# Shaping a minibinder against the toxin RelE

A tyrosine lies among the acidic side chains of a helical surface on the addiction module toxin RelE from Bacteroidota. This surface is the target of a 63-residue minibinder, varied here through a series of mutants, each made from the best design so far and compared with it. All structures and binding effects are computed predictions, not experimental findings.

Target sequence: MESFTLKQIDEIEGKQKIYKLEIDDKCLFDDFEDEIEKRGQYSDELATIYAHIEDFANNKTLPQTKFRILNKGVKNDKIKEYEFKSKHLRIYGIKAPSGQIIIMGGYKKTQKKDINRLKNIKAIYIKTL

Starting binder: QEFTPEDEAQIAALVAAKKAKQKEAREKGEEYEGLGSDPEETVDEAIQRNARIQMRIERRRRQ

A model of the two together, with the target as the first chain:
């Protein structure tokens, strides 16, 4: 996992640009969206999470039922890790010096494993900056 | 990014479907997951935005 590229998420209309992370020409967020599209079950929830991200990009306050900061209160970690939520879906991102970046998506039932994966990707990515 | 007349017809169909889902959820005493978090949006506005976002996602993937 050695090459990182930021691609803007053009479907988000807001004051801030939101990016997604490509790792060696693969995007975990795109792969997750493909899975949701194939299942067809969670399309409303995916669109709702996009609306949450759009509100975030427009500097609106989100309630904790829709959004949380995963590393709140952690000393010496200036790179915020955030989670956008729906009933079944979780979308994970970071606020890096390079921008606001969506890293991956997952399901509520696997969120502990997914958060560990997010932290690992964050650590590797930040070292390349 | 402009929607074509065909896209707008699909958006109208999505809005109708989401309104039906919202009605069903309300009748069951459940929260409809198609609504956003913006307190300044009405239910109709939230459904319209949700449908248009879904169309933007689906348009991207039609290739």
């Amino acid at each position: 996992m050695e090459s990182f590229t930021l691609k803007q998420i053009d479907e988000i209309e807001g004051k801030q640009k939101i990016y997604k992370l490509e790792i060696d020409d693969k995007c975990l967020f795109d792969d997750f969206e493909d899975e949701i599209e194939k299942r067809g079950q969670y399309s409303d929830e995916l669109a709702t999470i996009y609306a949450h991200i759009e509100d975030f990009a427009n500097n609106k306050t989100l309630p904790q039922t829709k959004f949380r900061i995963l590393n709140k209160g952690v000393k010496n970690d200036k790179i915020k890790e955030y989670e956008f939520k729906s009933k079944h879906l979780r979308i994970y991102g970071i606020k890096a010096p390079s921008g606001q970046i969506i890293i991956m998506g997952g399901y509520k039932k696997t969120q502990k494993k997914d958060i560990n994966r997010l932290k690992n990707i964050k650590a590797i990515y930040i070292k390349t900056l | 990014q402009e929607f074509t007349p065909e896209d707008e017809a699909q958006i109208a169909a999505l809005v109708a479907a989401k309104k039906a889902k919202q009605k069903e959820a309300r009748e069951k005493g459940e929260e409809y997951e198609g609504l956003g978090s913006d307190p300044e949006e009405t239910v109709d506005e939230a459904i319209q935005r949700n449908a248009r976002i879904q169309m933007r996602i689906e348009r991207r993937r039609r290739q």

In the starting model, the binder's second helix lies across that tyrosine, target Y50, and the neighbouring A47 and A51, with arginines reaching the surrounding carboxylates. Lysines on the first helix pair with target D44, and the loop between the helices runs past target D55, K60 and K87. Residues below belong to the binder unless assigned to the target.

## The loops and the second helix

The first mutant, Y32K, replaces a loop tyrosine that hydrogen-bonds to target D44. Its predicted effect is to reduce target engagement relative to the starting design. Although lysine could pair with an aspartate, it finds no steady partner, and the adjacent E33 loses its hydrogen bonds to target T48 and K87. The tyrosine may help hold this stretch of loop in place.

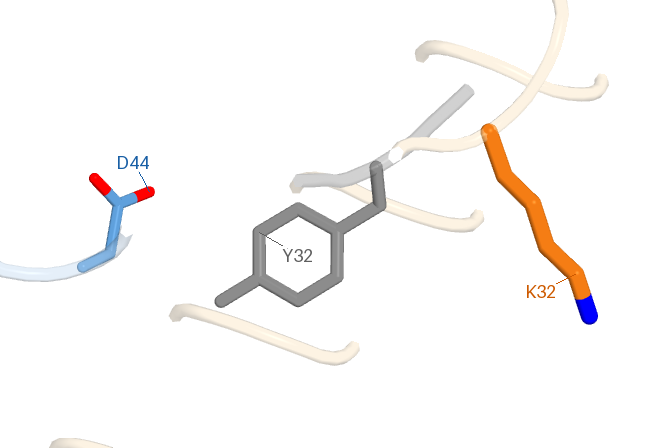
Y32K beside target D44, with the old side chain in gray, the new one in orange and the target in blue. Here and below, any dashes link polar atoms that lie close in one sampled model; the text follows the consensus of the predictions, so the two can differ.

Q1N shortens the N-terminal residue, which has no stable contact with the target. In the modelled complex this is an affinity-neutral change, and it is not kept. The asparagine is just as unengaged, which probably explains the indifference.

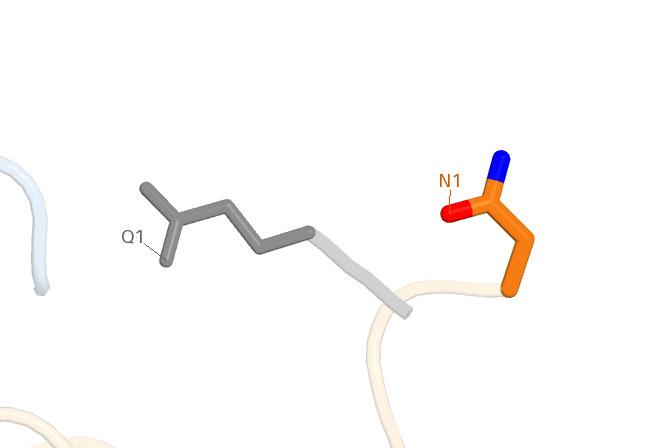
Q1N, with the old binder laid onto the new pose and no target residue near enough to draw.

R49I alters a second-helix arginine that rests against target A51 and forms salt bridges with target E54 and D55. Predicted affinity falls. Isoleucine makes no lasting contact, and the bridge from D38 to target K60 also disappears. A short hydrocarbon apparently lacks the reach and charge that this acidic patch calls for.

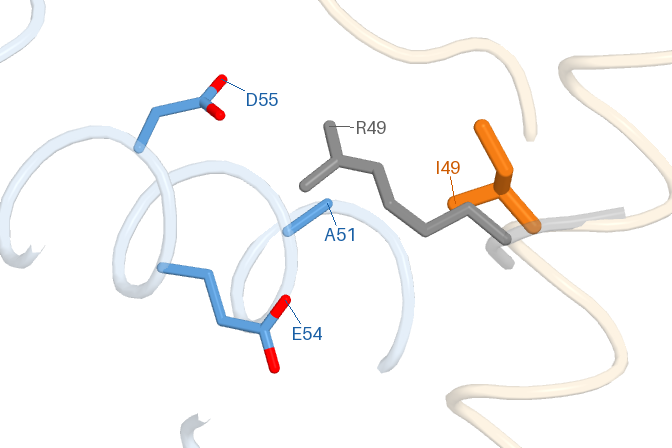
R49I with target A51, E54 and D55.

Further along the helix, Q54V replaces a glutamine that only grazes target S43, D44 and A47. With this change included, the binder is expected to underperform the starting design. Valine merely brushes target A47, the loop contacts rearrange, and K21 loses its bridge to target D44. The glutamine's sparse contacts do not explain the loss, though a longer, polar side chain may suit this spot.

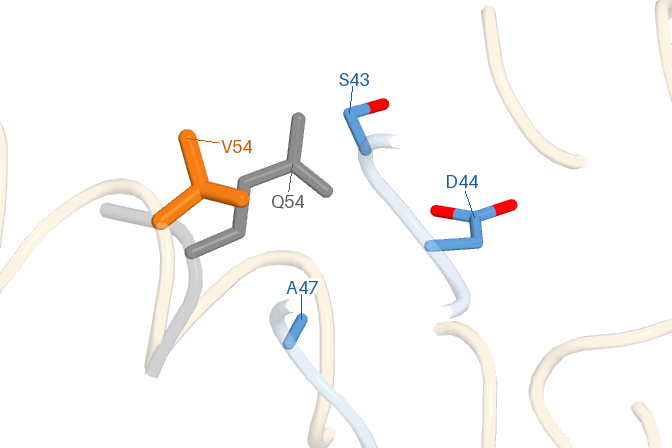
Q54V with target S43, D44 and A47.

D38E lengthens a loop aspartate that pairs with target K60 while lying near the like charge of target D55. The model returns impaired binding. Glutamate remains close to target D55 but no longer bridges to the lysine, so the extra methylene seems to forfeit the attraction while preserving the repulsion.

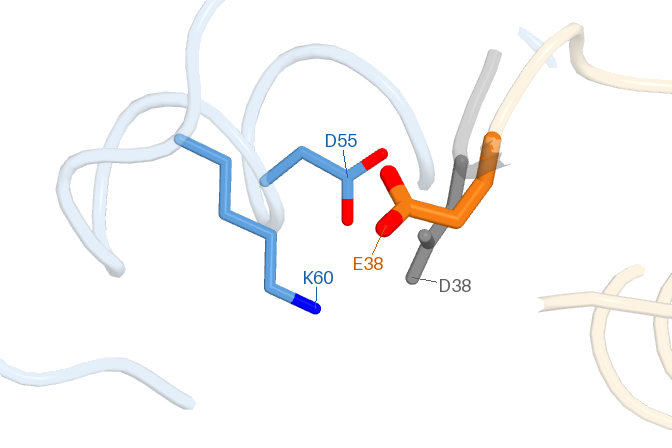
D38E with target D55 and K60.

N50V exchanges a second-helix asparagine that hydrogen-bonds to target T48. Predicted engagement improves, and this mutant becomes the best design so far. Valine gives up the hydrogen bond and settles against target A47, as does Q54, while the backbone of S37 gains a hydrogen bond to target D55. Nonpolar packing is probably worth more here than a polar bond that must compete with water.

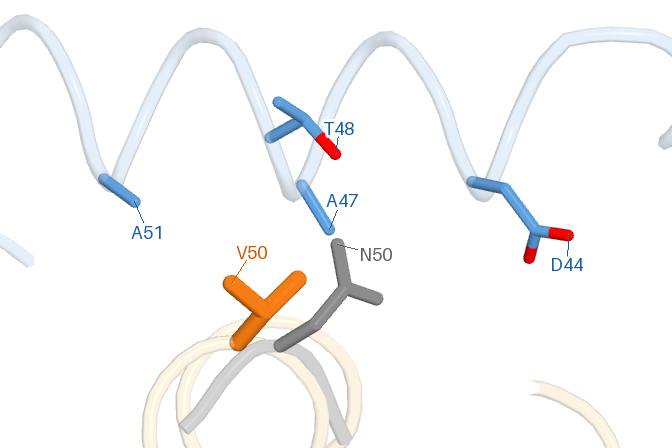
N50V with target D44, A47, T48 and A51.

On this new background, R60K swaps an arginine that bridges to target E11 and E33, close to the positive charge of target K20. The change is computed to be affinity-neutral, and the arginine stays. Lysine forms the same salt bridges and also leans on target E11, suggesting that positive charge matters more here than the group carrying it.

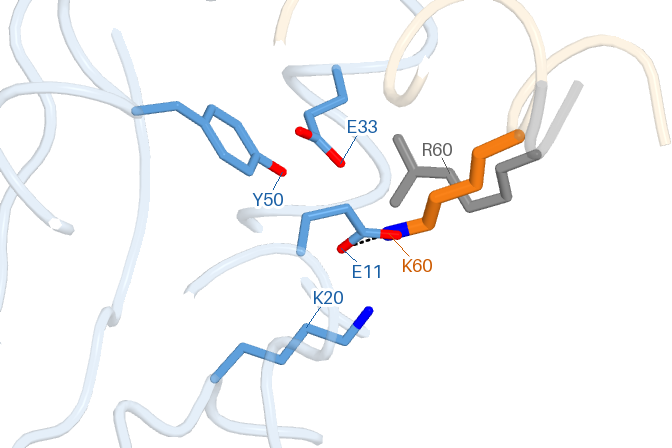
R60K with target E11, K20, E33 and Y50.

V50F puts an aromatic ring in place of the valine that touches target A47. Predicted affinity stays level, so valine is retained. Phenylalanine lies instead against target T48, A51 and H52. The position appears to accept nonpolar side chains of quite different sizes, each finding its own part of the target helix.

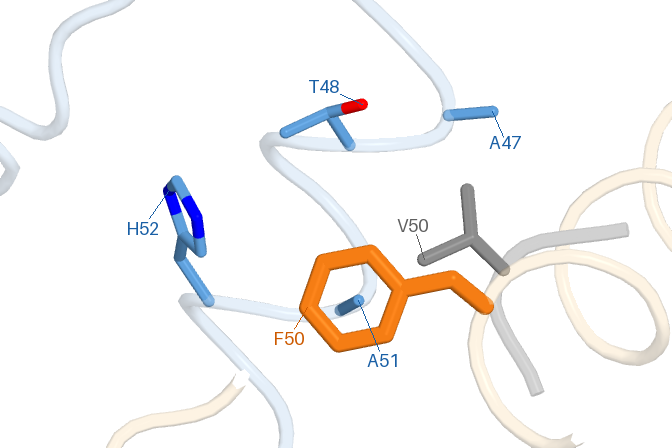
V50F with target A47, T48, A51 and H52.

R49W revisits the arginine that bridges to target E54 and D55, and which now both touches target A51 and hydrogen-bonds to its backbone. With tryptophan present, the binder is expected to fall far short of the best design so far. The model yields no reliable placement, so new contacts cannot be described. Taken with R49I, the result suggests a need for positive charge, with the bulky ring perhaps adding a steric penalty.

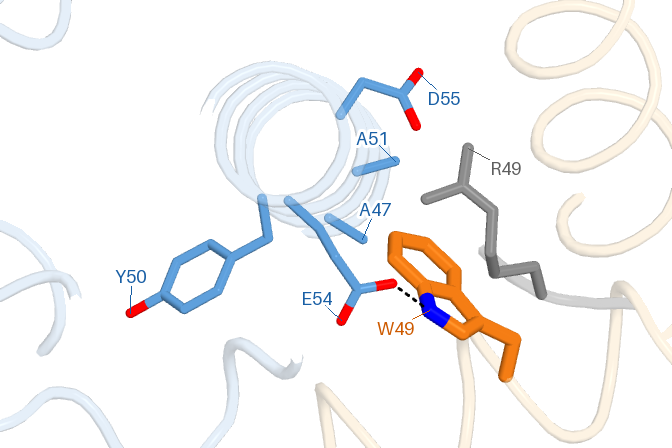
R49W with target A47, Y50, A51, E54 and D55.

## The rim of the interface

G36S adds a side chain to a loop glycine that skims target A51, H52, D55 and K66. The model reports essentially unaltered binding, and the glycine is kept. The serine's backbone hydrogen-bonds to target K66, while R49 loses its bond to the backbone of target A51. Such small gains and losses may cancel.

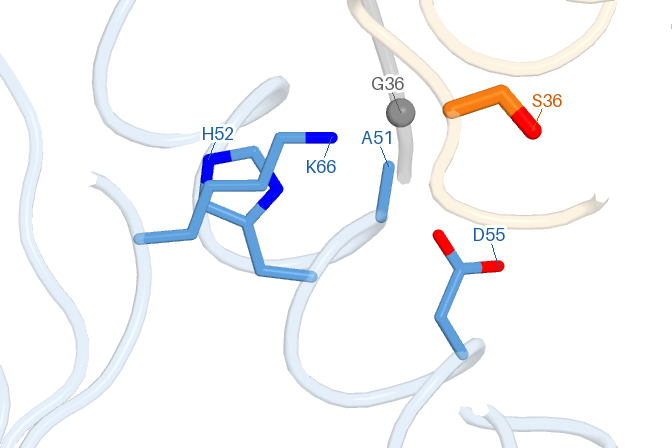
G36S with target A51, H52, D55 and K66.

E58L replaces a second-helix glutamate that sits near another negative charge, target E37. Modelled engagement is improved, and the change is carried forward with N50V. Leucine has only glancing contact with target E37 and S43, but Q54 gains a hydrogen bond to target S43, S37 gains one to target H52, and I57 reaches target E33. The benefit more likely comes from relieving repulsion than from the leucine's own packing.

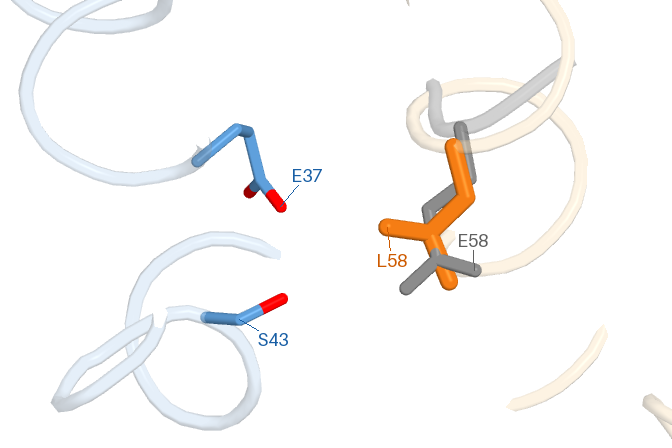
E58L with target E37 and S43.

In the first helix, K21H replaces a lysine that forms a salt bridge with target D44. For the complex as modelled, this is an affinity-neutral change, and it is not adopted. Histidine has no steady partner, and in the loop L35 gains contacts with target A51 and H52 as S37 loses its hydrogen bonds. Either the bridge contributes little or the rearranged loop compensates.

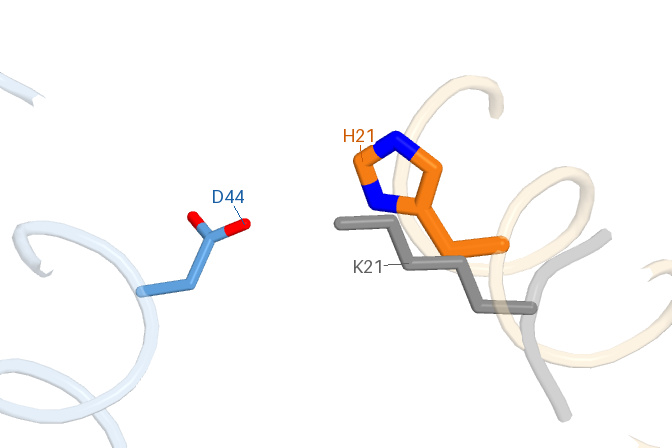
K21H beside target D44.

## The central face of the second helix

V50E introduces a carboxylate where valine rests on target A47. Predicted affinity falls steeply. Glutamate touches and hydrogen-bonds to target T48, while K18 loses its bridge to target D44. Asparagine also bonded to this threonine, yet the nonpolar residues fare better. The likely costs are stripping water from a charge and holding it against an already acidic surface.

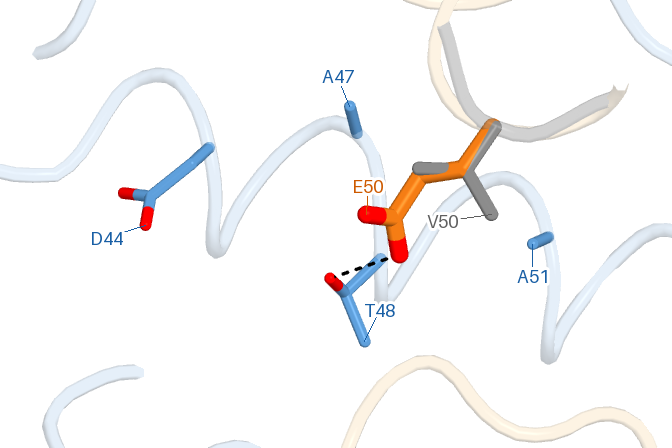
V50E with target D44, A47, T48 and A51.

I57Q substitutes an amide for an isoleucine nestled against target E33, E37 and Y50. As long as it carries this change, the binder is predicted to trail the best design so far. Glutamine keeps only the contact with the tyrosine. The branched hydrocarbon probably fills the space between the ring and the glutamate side chains more fully.

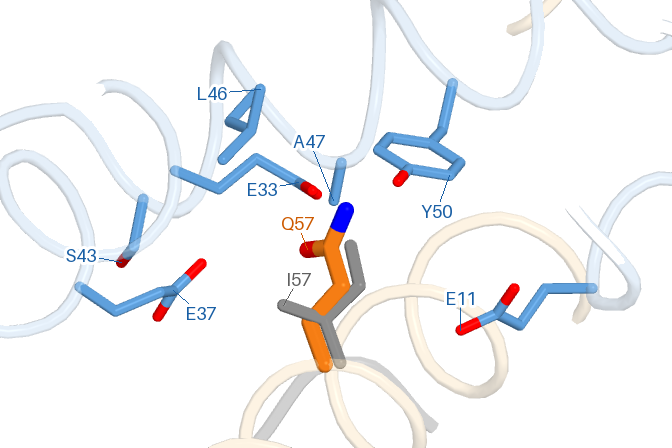
I57Q with surrounding target residues, including E33, E37 and Y50.

Q54R replaces a glutamine that by now hydrogen-bonds to target S43 and D44 and lies against target A47. The computed result is impaired binding. Arginine keeps the contacts with target S43 and A47 and adds a salt bridge to target E37, but both this position and K21 lose their links to target D44. An added charge pair apparently does not make up for disturbing the glutamine's fit.

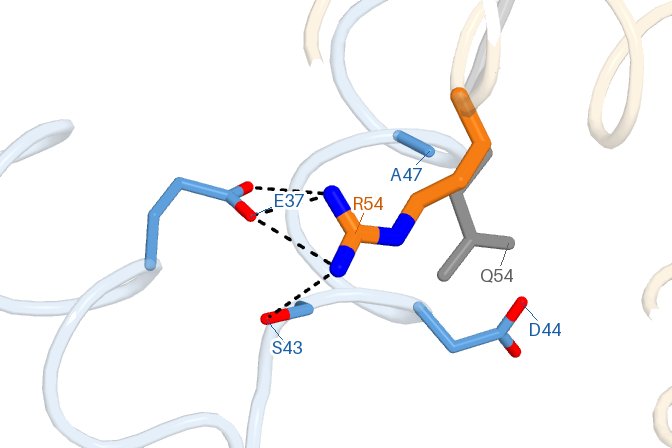
Q54R with target E37, S43, D44 and A47.

Q54L makes the same hydrogen-bonding residue nonpolar. Its predicted effect is a large reduction in engagement. Leucine sits against target S43 and A47 without hydrogen-bonding, and I57 loses touch with target E33 and E37. Since valine, arginine and leucine all do worse, a neutral amide of glutamine's length seems best matched to this polar spot.

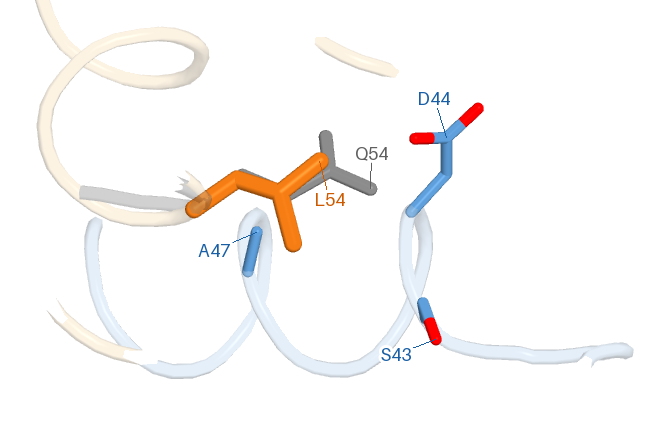
Q54L with target S43, D44 and A47.

I57K places a positive charge where isoleucine meets target E33, E37 and Y50. In the model it is an affinity-reducing change. Lysine bridges to both glutamates and touches target E11 and Y50, but the binder shifts, bringing L14 onto target D44 and A47 and costing S37 its hydrogen bonds. As with I57Q, the inference is that compact nonpolar packing serves this position better, even with acidic partners in reach.

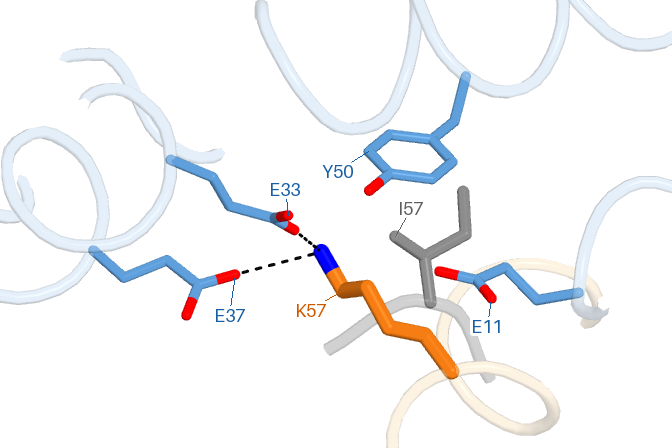
I57K with target E11, E33, E37 and Y50, the old binder laid onto the new pose.

## The loop beside target D55

S37A removes the hydroxyl from a loop serine that hydrogen-bonds to target H52 and lies against target D55, bonding to it through the backbone. Predicted affinity rises, and the change is kept. Alanine preserves the contacts with target D55 and also touches target K60, while the backbone of E33 bonds to target K66. D38 loses both its repulsion from target D55 and its bridge to target K60, and R49 loses its bridge to target E54. The loop may be better seated, but these mixed contacts point to no single cause.

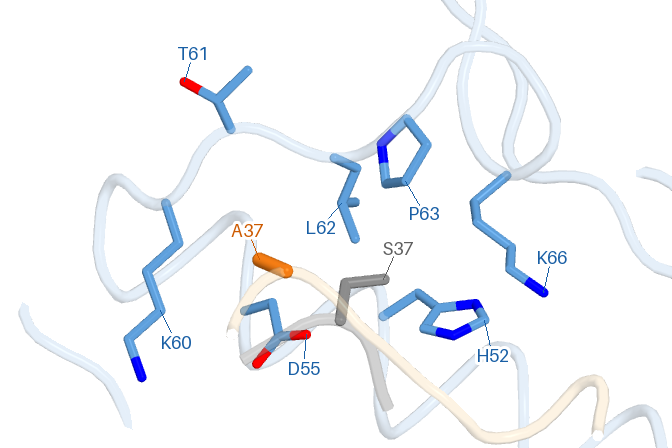
S37A with nearby target residues, including H52, D55, K60 and K66.

## The interface as a whole

The best design overall carries S37A/N50V/E58L. It is predicted to bind far better than the starting design, and its interface is modelled with confidence.

Final binder: QEFTPEDEAQIAALVAAKKAKQKEAREKGEEYEGLGADPEETVDEAIQRVARIQMRILRRRRQ

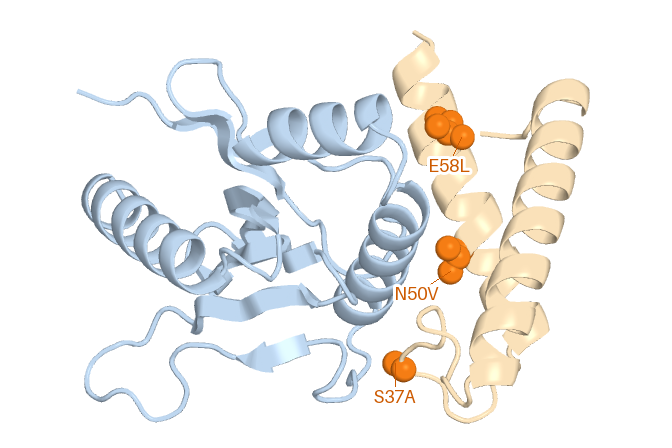
The final complex, with the target in pale blue, the binder in pale orange and the side chains of S37A/N50V/E58L as orange spheres.

The predictions favor a helix with a nonpolar centre and positively charged flanks. At the centre, V50, I53 and I57 cover target A47, T48, Y50 and A51. Position 50 accepts valine or phenylalanine, position 57 prefers isoleucine to glutamine or lysine, and I53 is untested. Beside them, position 54 does best as glutamine, which hydrogen-bonds to target S43.

On the flanks, R49 pairs with target D55 and tolerates neither hydrophobic replacement, whereas position 60 can meet target E11 and E33 with either arginine or lysine. R56, R61 and K18 form further salt bridges whose worth is untested, and the one from K21 appears dispensable. The loop is favored with tyrosine at 32, alanine at 37 and aspartate at 38.

The models disfavor acidic side chains at positions 50 and 58, loss of the charge at 49, and nonpolar residues at 54. They also caution against adding positive charge wherever the target is acidic: at positions 54 and 57, new salt bridges come with weaker predicted binding than the uncharged side chains provide.